A surface that mixes exposed aromatic rings, loop backbone and acidic side chains poses a problem of recognition: a partner must cover the nonpolar parts without stranding the polar ones. Such a surface was presented here by a DUF4406 domain-containing protein from a Treponema species, and the partner was a nanobody. All structures and binding effects described are computed predictions, not experimental observations.

Target sequence: MKARVLYLSGAITNNPNYKIDFAVAYKKLTVAGYKVISPLDICDDGWDWNKCMRHCIEVLVTKCDAVAIIQSWYVSFGSELEMHIAEKLGMPVKTVEDWIEDWIKEGKENG

Starting nanobody: QVQLQESGGGLVQAGGSLRLSCAASGTIISINSMGWYRQAPGKEREFVATIAIRGRTFYADSVKGRFTISRDNAKNTVYLQMNSLKPEDTAVYYCAVRPNDPTDTIYWGQGTQVTVSS

A model of the two together, with the target as the first chain:
Amino acid sequence: MKARVLYLSGAITNNPNYKIDFAVAYKKLTVAGYKVISPLDICDDGWDWNKCMRHCIEVLVTKCDAVAIIQSWYVSFGSELEMHIAEKLGMPVKTVEDWIEDWIKEGKENG
Amino acid sequence: QVQLQESGGGLVQAGGSLRLSCAASGTIISINSMGWYRQAPGKEREFVATIAIRGRTFYADSVKGRFTISRDNAKNTVYLQMNSLKPEDTAVYYCAVRPNDPTDTIYWGQGTQVTVSS
Repeated sequence: MKARVLYLSGAITNNPNYKIDFAVAYKKLTVAGYKVISPLDICDDGWDWNKCMRHCIEVLVTKCDAVAIIQSWYVSFGSELEMHIAEKLGMPVKTVEDWIEDWIKEGKENG
Repeated sequence: QVQLQESGGGLVQAGGSLRLSCAASGTIISINSMGWYRQAPGKEREFVATIAIRGRTFYADSVKGRFTISRDNAKNTVYLQMNSLKPEDTAVYYCAVRPNDPTDTIYWGQGTQVTVSS
């Protein structure tokens, strides 16, 4: 099976720990074997919310196979939009933890 | 200016059930997400459950299968049905809401005590 490209979705606005949250999630998923695209790597710090969100939506719908949700505190306004788009496009939407569990189950079955 | 009122806490024996409610009032156009967090003495506040505006739910691993979150958008109210309660569920439970806008401002309730005795 091809390695999936996961779009990493989570709360940035009003989340003082967002850099840590995204870094931990990114590492967990990449160690498991997924390819990961993070909005932290594709948006400039100077962009307003609308410019960043438009670019992230473009990347989500053109470069990603599925969505991984960081659920540490809440569902953010941006994550709700990303989840909605992904769901309407038939893309799997699961938590980071669920993606890791799926990888472990597939590894046991293959090995 | 958003005001949150939790209710439904109390003392219950292990294995029992409680239902928490949190009603949001004040100047609110709509609410994106509503959730529950808890803080036991000497511990940091931890995530319990959240429900998004479109009904998708998320749960901490420690409560999956035992707790159910739901919301009534017409009343701006979120509920937490807590079944099969354990002593380690003892905590102050806080309601939290986020408005349906990009600010992602979080409003916290004052908390309601849940005590589970063995």

Residues are numbered sequentially along each chain, not by an antibody convention. Each trial made one replacement in the template, meaning the best nanobody so far.

The predicted outcome of Asp101→Asn, in CDR3, was a large loss of binding. Aspartate had only grazed the target's Phe77, yet the variant could not be placed reliably. So slight a contact did not explain the result; the negative charge may have helped to organize the loop.

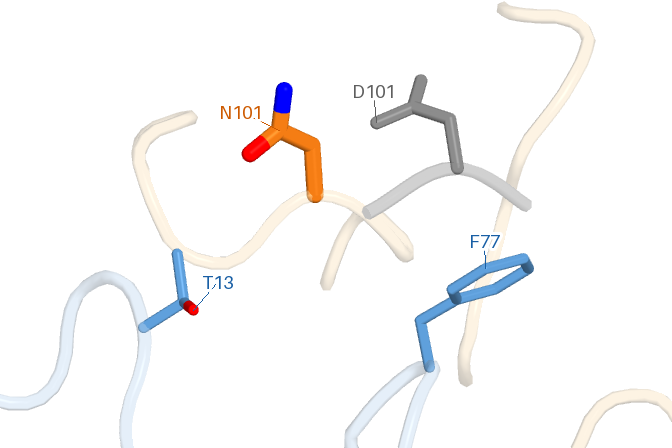
Asp101→Asn laid onto the template's pose near Thr13 and Phe77, with the old side chain gray, the new one orange and target residues blue. Dashes in these pictures mark polar contacts in a single prediction; the text follows the consensus of the predictions, so the two can differ.

For Asp104→Gly, also in CDR3, the computed advantage lay with the template. Aspartate had rested against the target's Thr13 and Ser76, hydrogen-bonding to the Phe77 backbone through its side chain and to Asn14 through its main chain. Glycine gave no dependable pose, plausibly because the carboxylate had anchored the loop.

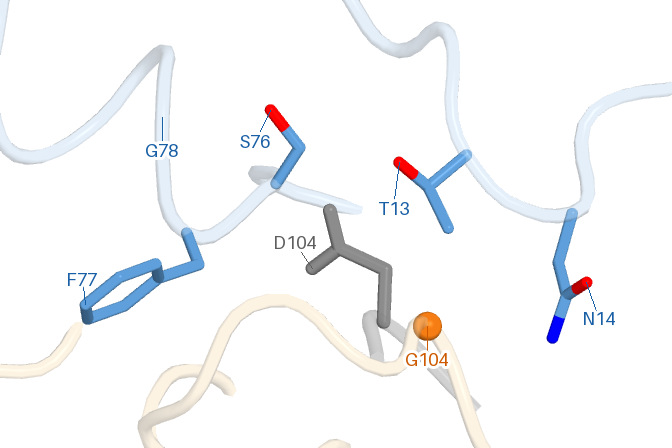
Asp104→Gly beside the target's Thr13, Asn14, Ser76 and Phe77.

When Pro99→Leu was modeled in CDR3, it appeared to enhance binding. Neither residue touched the target consistently, although the nanobody's Asn32 gained contact with the target's Glu80. The benefit was presumably indirect, perhaps from freeing the backbone of proline's ring. This variant became the template.

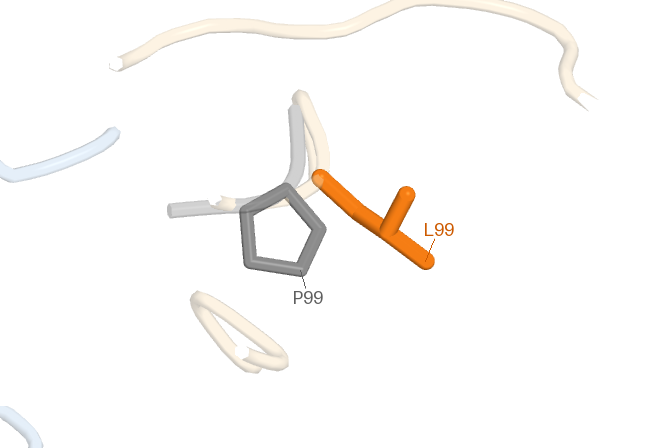
Pro99→Leu, with no target residue close enough to draw.

Prediction placed Thr50→Ile, in CDR2, far below the template. Threonine had lain against the target's Trp73 and Tyr74, whereas isoleucine met Tyr74 and Val75, and the nanobody's Arg56 shifted from the target's Ile69 to Val93. The bulkier side chain, lacking a hydroxyl, seemed to disturb a close fit.

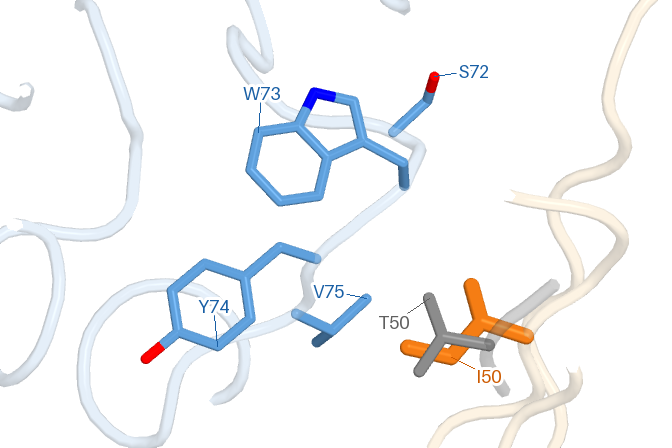
Thr50→Ile beside the target's Trp73, Tyr74 and Val75.

The expected result of Thr103→Asn, in CDR3, was much weaker engagement. Threonine had bonded to the target's Asn14 through its main chain, and the variant had no well-defined pose. Since asparagine offers the same backbone atoms, the β-branched side chain may have mattered for loop shape.

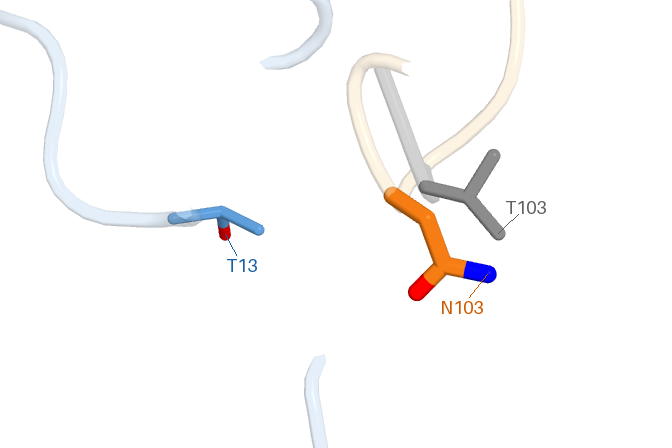
Thr103→Asn near the target's Thr13.

Between Asn100→Gly and the template, the model strongly favored the template. This CDR3 asparagine had leaned on the target's Phe77, and with glycine the binding arrangement became uncertain. Losing the side chain probably both uncovered the ring and loosened the loop.

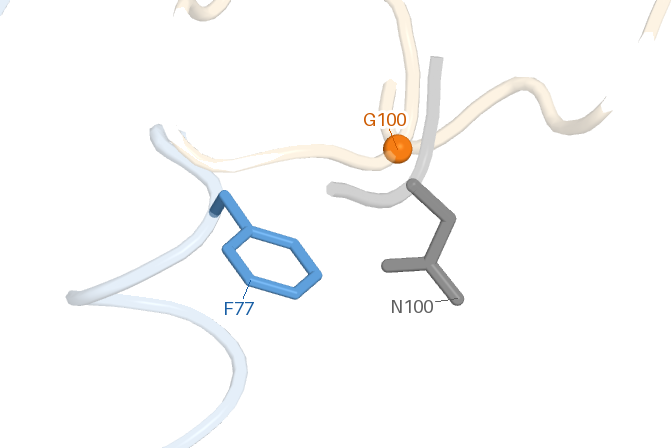
Asn100→Gly beside the target's Phe77.

Modeling of Arg56→Glu, in CDR2, suggested severely impaired binding. Arginine had touched the target's Ile69 and Met83 and formed a salt bridge with Glu87. The variant found no convincing pose, consistent with repulsion between carboxylates where opposite charges had paired.

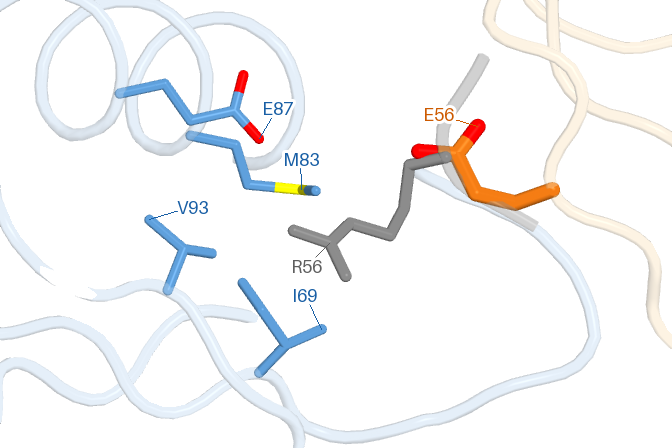
Arg56→Glu among the target's Ile69, Met83 and Glu87.

Arg98→Val, in CDR3, ranked above the template in predicted binding. Both residues touched the target's Tyr74, but with valine the nanobody's Asp104 gained a hydrogen bond to that tyrosine, and its Ile106 reached the target's Asn14 and Trp73. A compact side chain apparently let the loop settle closer, and Val98 was carried forward.

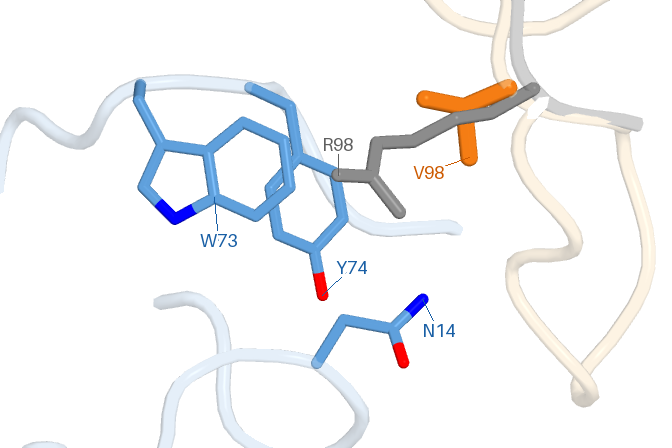
Arg98→Val near the target's Asn14, Trp73 and Tyr74.

The computed effect of Phe58→Leu, in CDR2, was a loss. The ring had spanned the target's Ile69, Gln71 and Val75. Leucine no longer reached Ile69, and the nanobody's Ser33 lost its hydrogen bond to the Val75 backbone. Nonpolar character alone seemed insufficient for this broad patch.

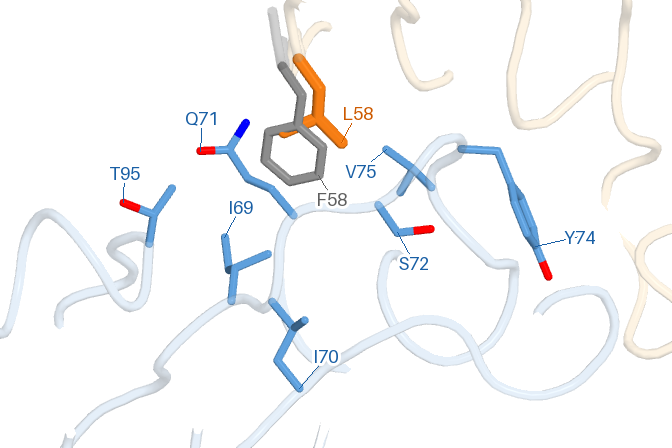
Phe58→Leu beside the target's Ile69, Gln71 and Val75.

With Asp101→Arg, the predicted advantage went to the template by a wide margin. Either residue merely brushed the target's Phe77, but the nanobody's Arg54 lost its salt bridge to the target's Glu87. Like asparagine, arginine removed the negative charge, again suggesting an indirect role for the carboxylate.

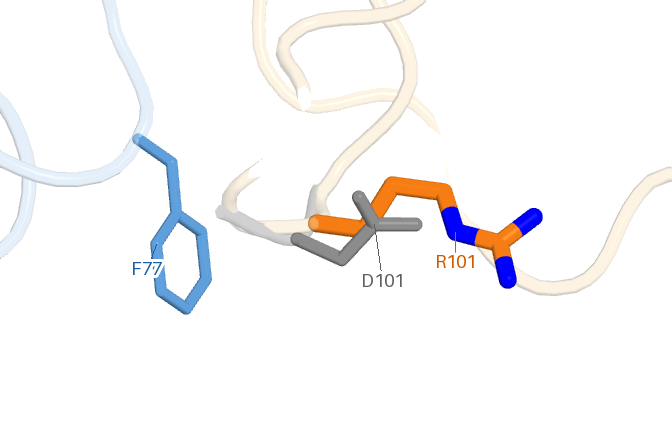
Asp101→Arg near the target's Phe77.

The next replacement, Ile106→Val in CDR3, appeared to strengthen binding in the model. Valine kept the contact with the target's Trp73 and gave up that with Asn14. Trimming a methylene may have eased crowding, although no new contact accounted for the gain. The template now carried Val106 as well.

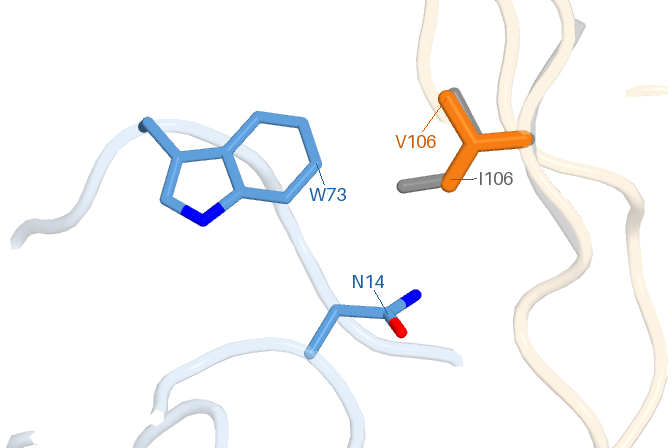
Ile106→Val beside the target's Asn14 and Trp73.

The calculation put Asp104→Tyr far beneath the template. Aspartate had by then added the target's Tyr74 to its hydrogen-bonding partners, and the tyrosine variant could not be positioned with confidence. Together with glycine, this suggested a need for a small acceptor at the start of the target helix bearing Phe77.

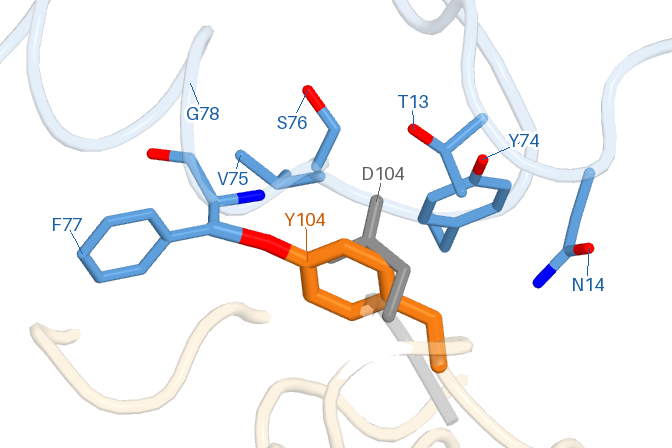
Asp104→Tyr among the target's Thr13, Asn14, Tyr74, Ser76 and Phe77.

For Ile53→Gln, in CDR2, the modeled outcome was poorer engagement. Isoleucine had pressed against the target's Glu80, which glutamine scarcely reached. The nanobody's Arg54 gained a main-chain hydrogen bond to Glu80, but this apparently did not repay the lost packing.

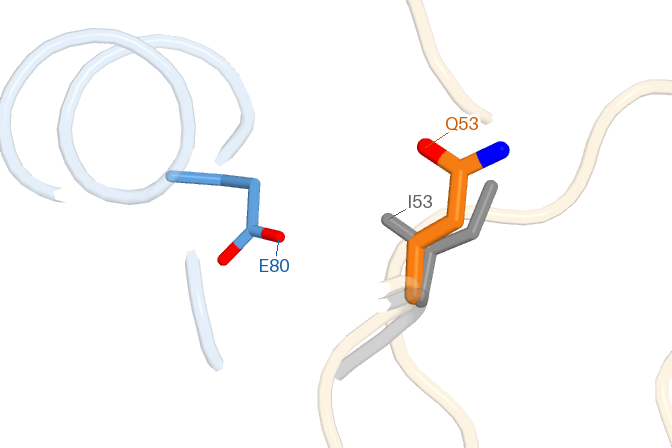
Ile53→Gln beside the target's Glu80.

Tyr59→Arg, in CDR2, and the template were predicted to be about tied. The main-chain hydrogen bond to the target's Gln71 gave way to a glancing contact, so neither that bond nor the ring seemed essential. Tyrosine was retained.

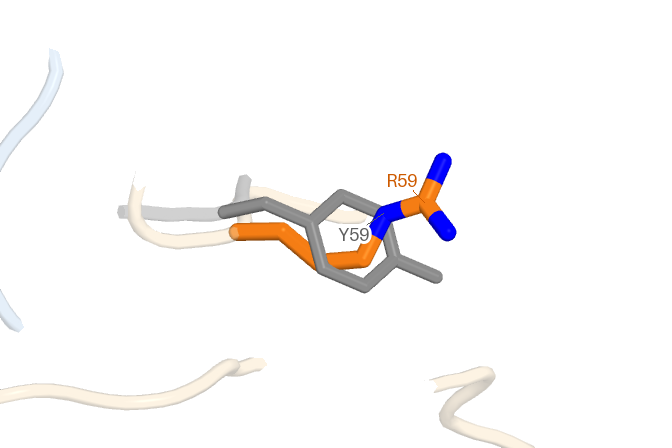
Tyr59→Arg, with no target residue near enough to show.

In the model, Thr50→Ser greatly impaired binding. Serine exchanged contact with the target's Tyr74 for a hydrogen bond to the Trp73 backbone, and the nanobody's Val98 reached Trp73. However, the nanobody's Asn32 and Tyr37 lost their bonds to the backbone of Ser76 and Trp73, respectively, and its Ser33 no longer nestled against Val75. With both larger and smaller residues disfavored, threonine appeared to set the spacing against this loop.

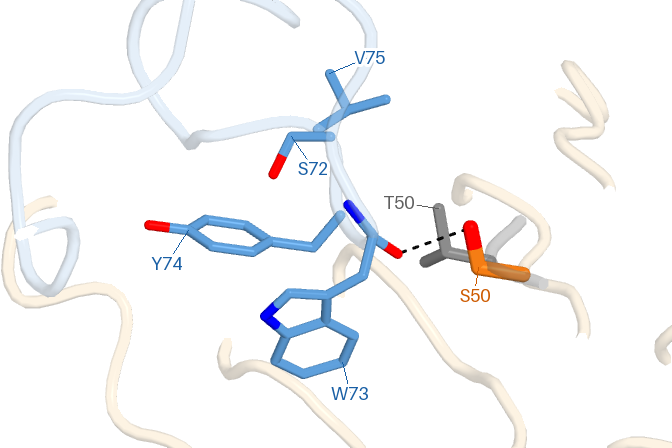
Thr50→Ser beside the target's Trp73, Tyr74 and Val75.

Tyr59→Ala came out roughly level with the template in computed binding. Like arginine, alanine only skimmed the target's Gln71. Tolerance of such different residues implied that this side chain contributed little, and the template was unchanged.

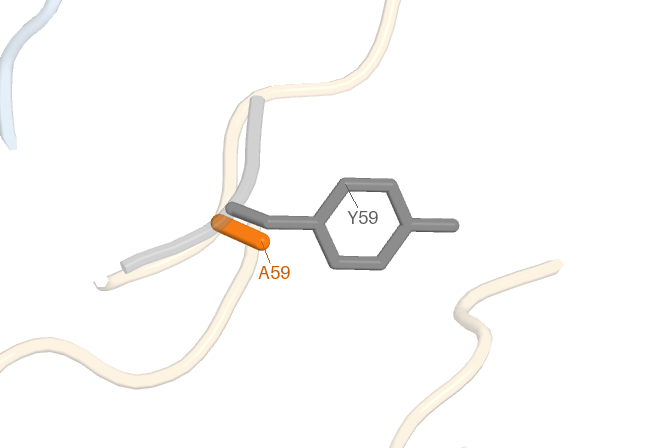
Tyr59→Ala, with no target residue within drawing distance.

The predicted consequence of Ile53→His was weaker binding. Histidine, like glutamine, made only marginal contact with the target's Glu80 while the nanobody's Arg54 gained a main-chain bond to it; the bond from Tyr59 to the target's Gln71 was also lost. A branched aliphatic group seemed to fit better than either polar one, despite the neighboring acid.

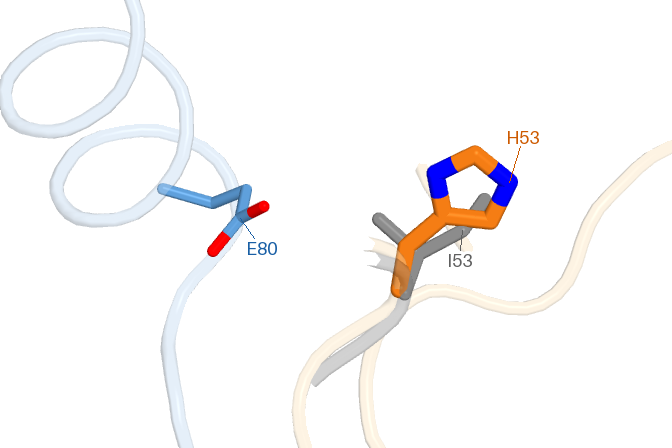
Ile53→His beside the target's Glu80.

Comparison of Ser33→Thr, in CDR1, with the template gave a near tie in the model. Threonine preserved the hydrogen bond to the target's Val75 backbone and the contact with Tyr74, though not the packing against Val75. The shared hydroxyl was probably what mattered, and serine stayed.

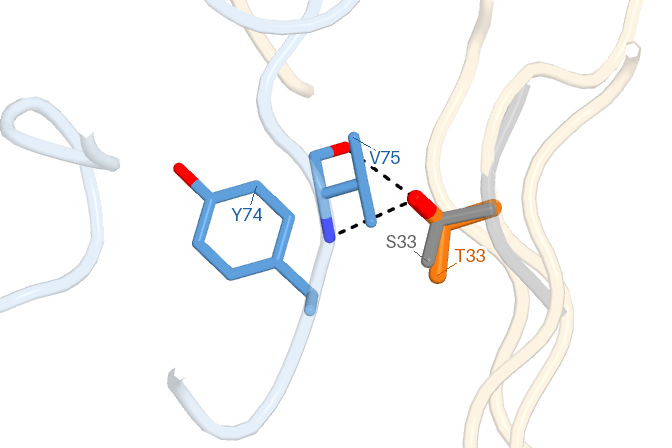
Ser33→Thr beside the target's Tyr74 and Val75.

Phe58→Asn appeared, on modeling, to weaken binding sharply. Asparagine still touched the target's Gln71 and bonded to the Ser72 backbone, but abandoned Ile69 and Val75. Nearby contacts rearranged: the nanobody's Thr50 left Tyr74 and bonded to the Trp73 backbone, while its Tyr37 lost its own bond there. Asparagine fared worse than leucine, suggesting that hydrogen bonds were a poor substitute for nonpolar cover.

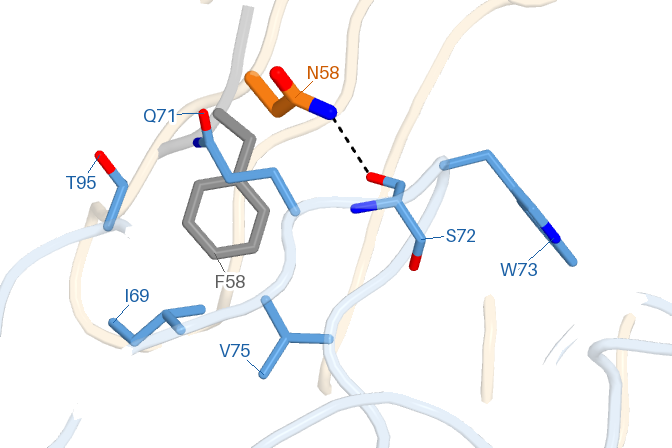
Phe58→Asn among the target's Ile69, Gln71, Ser72 and Val75.

The best design overall combined Pro99→Leu, Arg98→Val and Ile106→Val, all in CDR3. It was predicted to bind far better than the starting nanobody, with a confidently modeled interface.

Final nanobody: QVQLQESGGGLVQAGGSLRLSCAASGTIISINSMGWYRQAPGKEREFVATIAIRGRTFYADSVKGRFTISRDNAKNTVYLQMNSLKPEDTAVYYCAVVLNDPTDTVYWGQGTQVTVSS

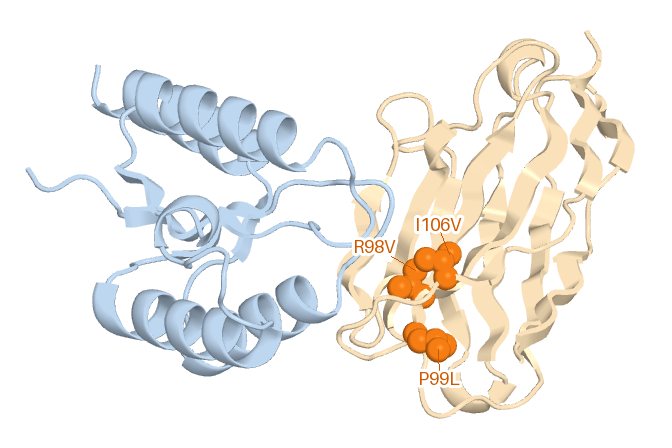
The final complex, with the target pale blue, the nanobody pale orange and side chains differing from the start as orange spheres.

The predictions favored a binder closely fitted to the target's loop from Gln71 to Ser76. On the nanobody, this meant threonine at 50, a small hydroxyl-bearing residue at 33, a broad aromatic ring at 58, and compact valines at 98 and 106 against the target's Tyr74 and Trp73. The binder's Asn32, Tyr37, Phe47 and Ala52 also met this loop but were never varied. At the acidic helix, the model preferred isoleucine at 53 against Glu80 and arginine at 56 opposite Glu87, with the untested Arg54 bridging both glutamates.

Around the target's Phe77 and Asn14, the predictions favored keeping the binder's Asn100, Asp101, Thr103 and Asp104, with leucine rather than proline at 99, whereas position 59 was permissive. They argued against an acid at 56, polar residues at 53, a smaller side chain at 58, resizing Thr50, and removing either of those CDR3 carboxylates, even the one that hardly met the target.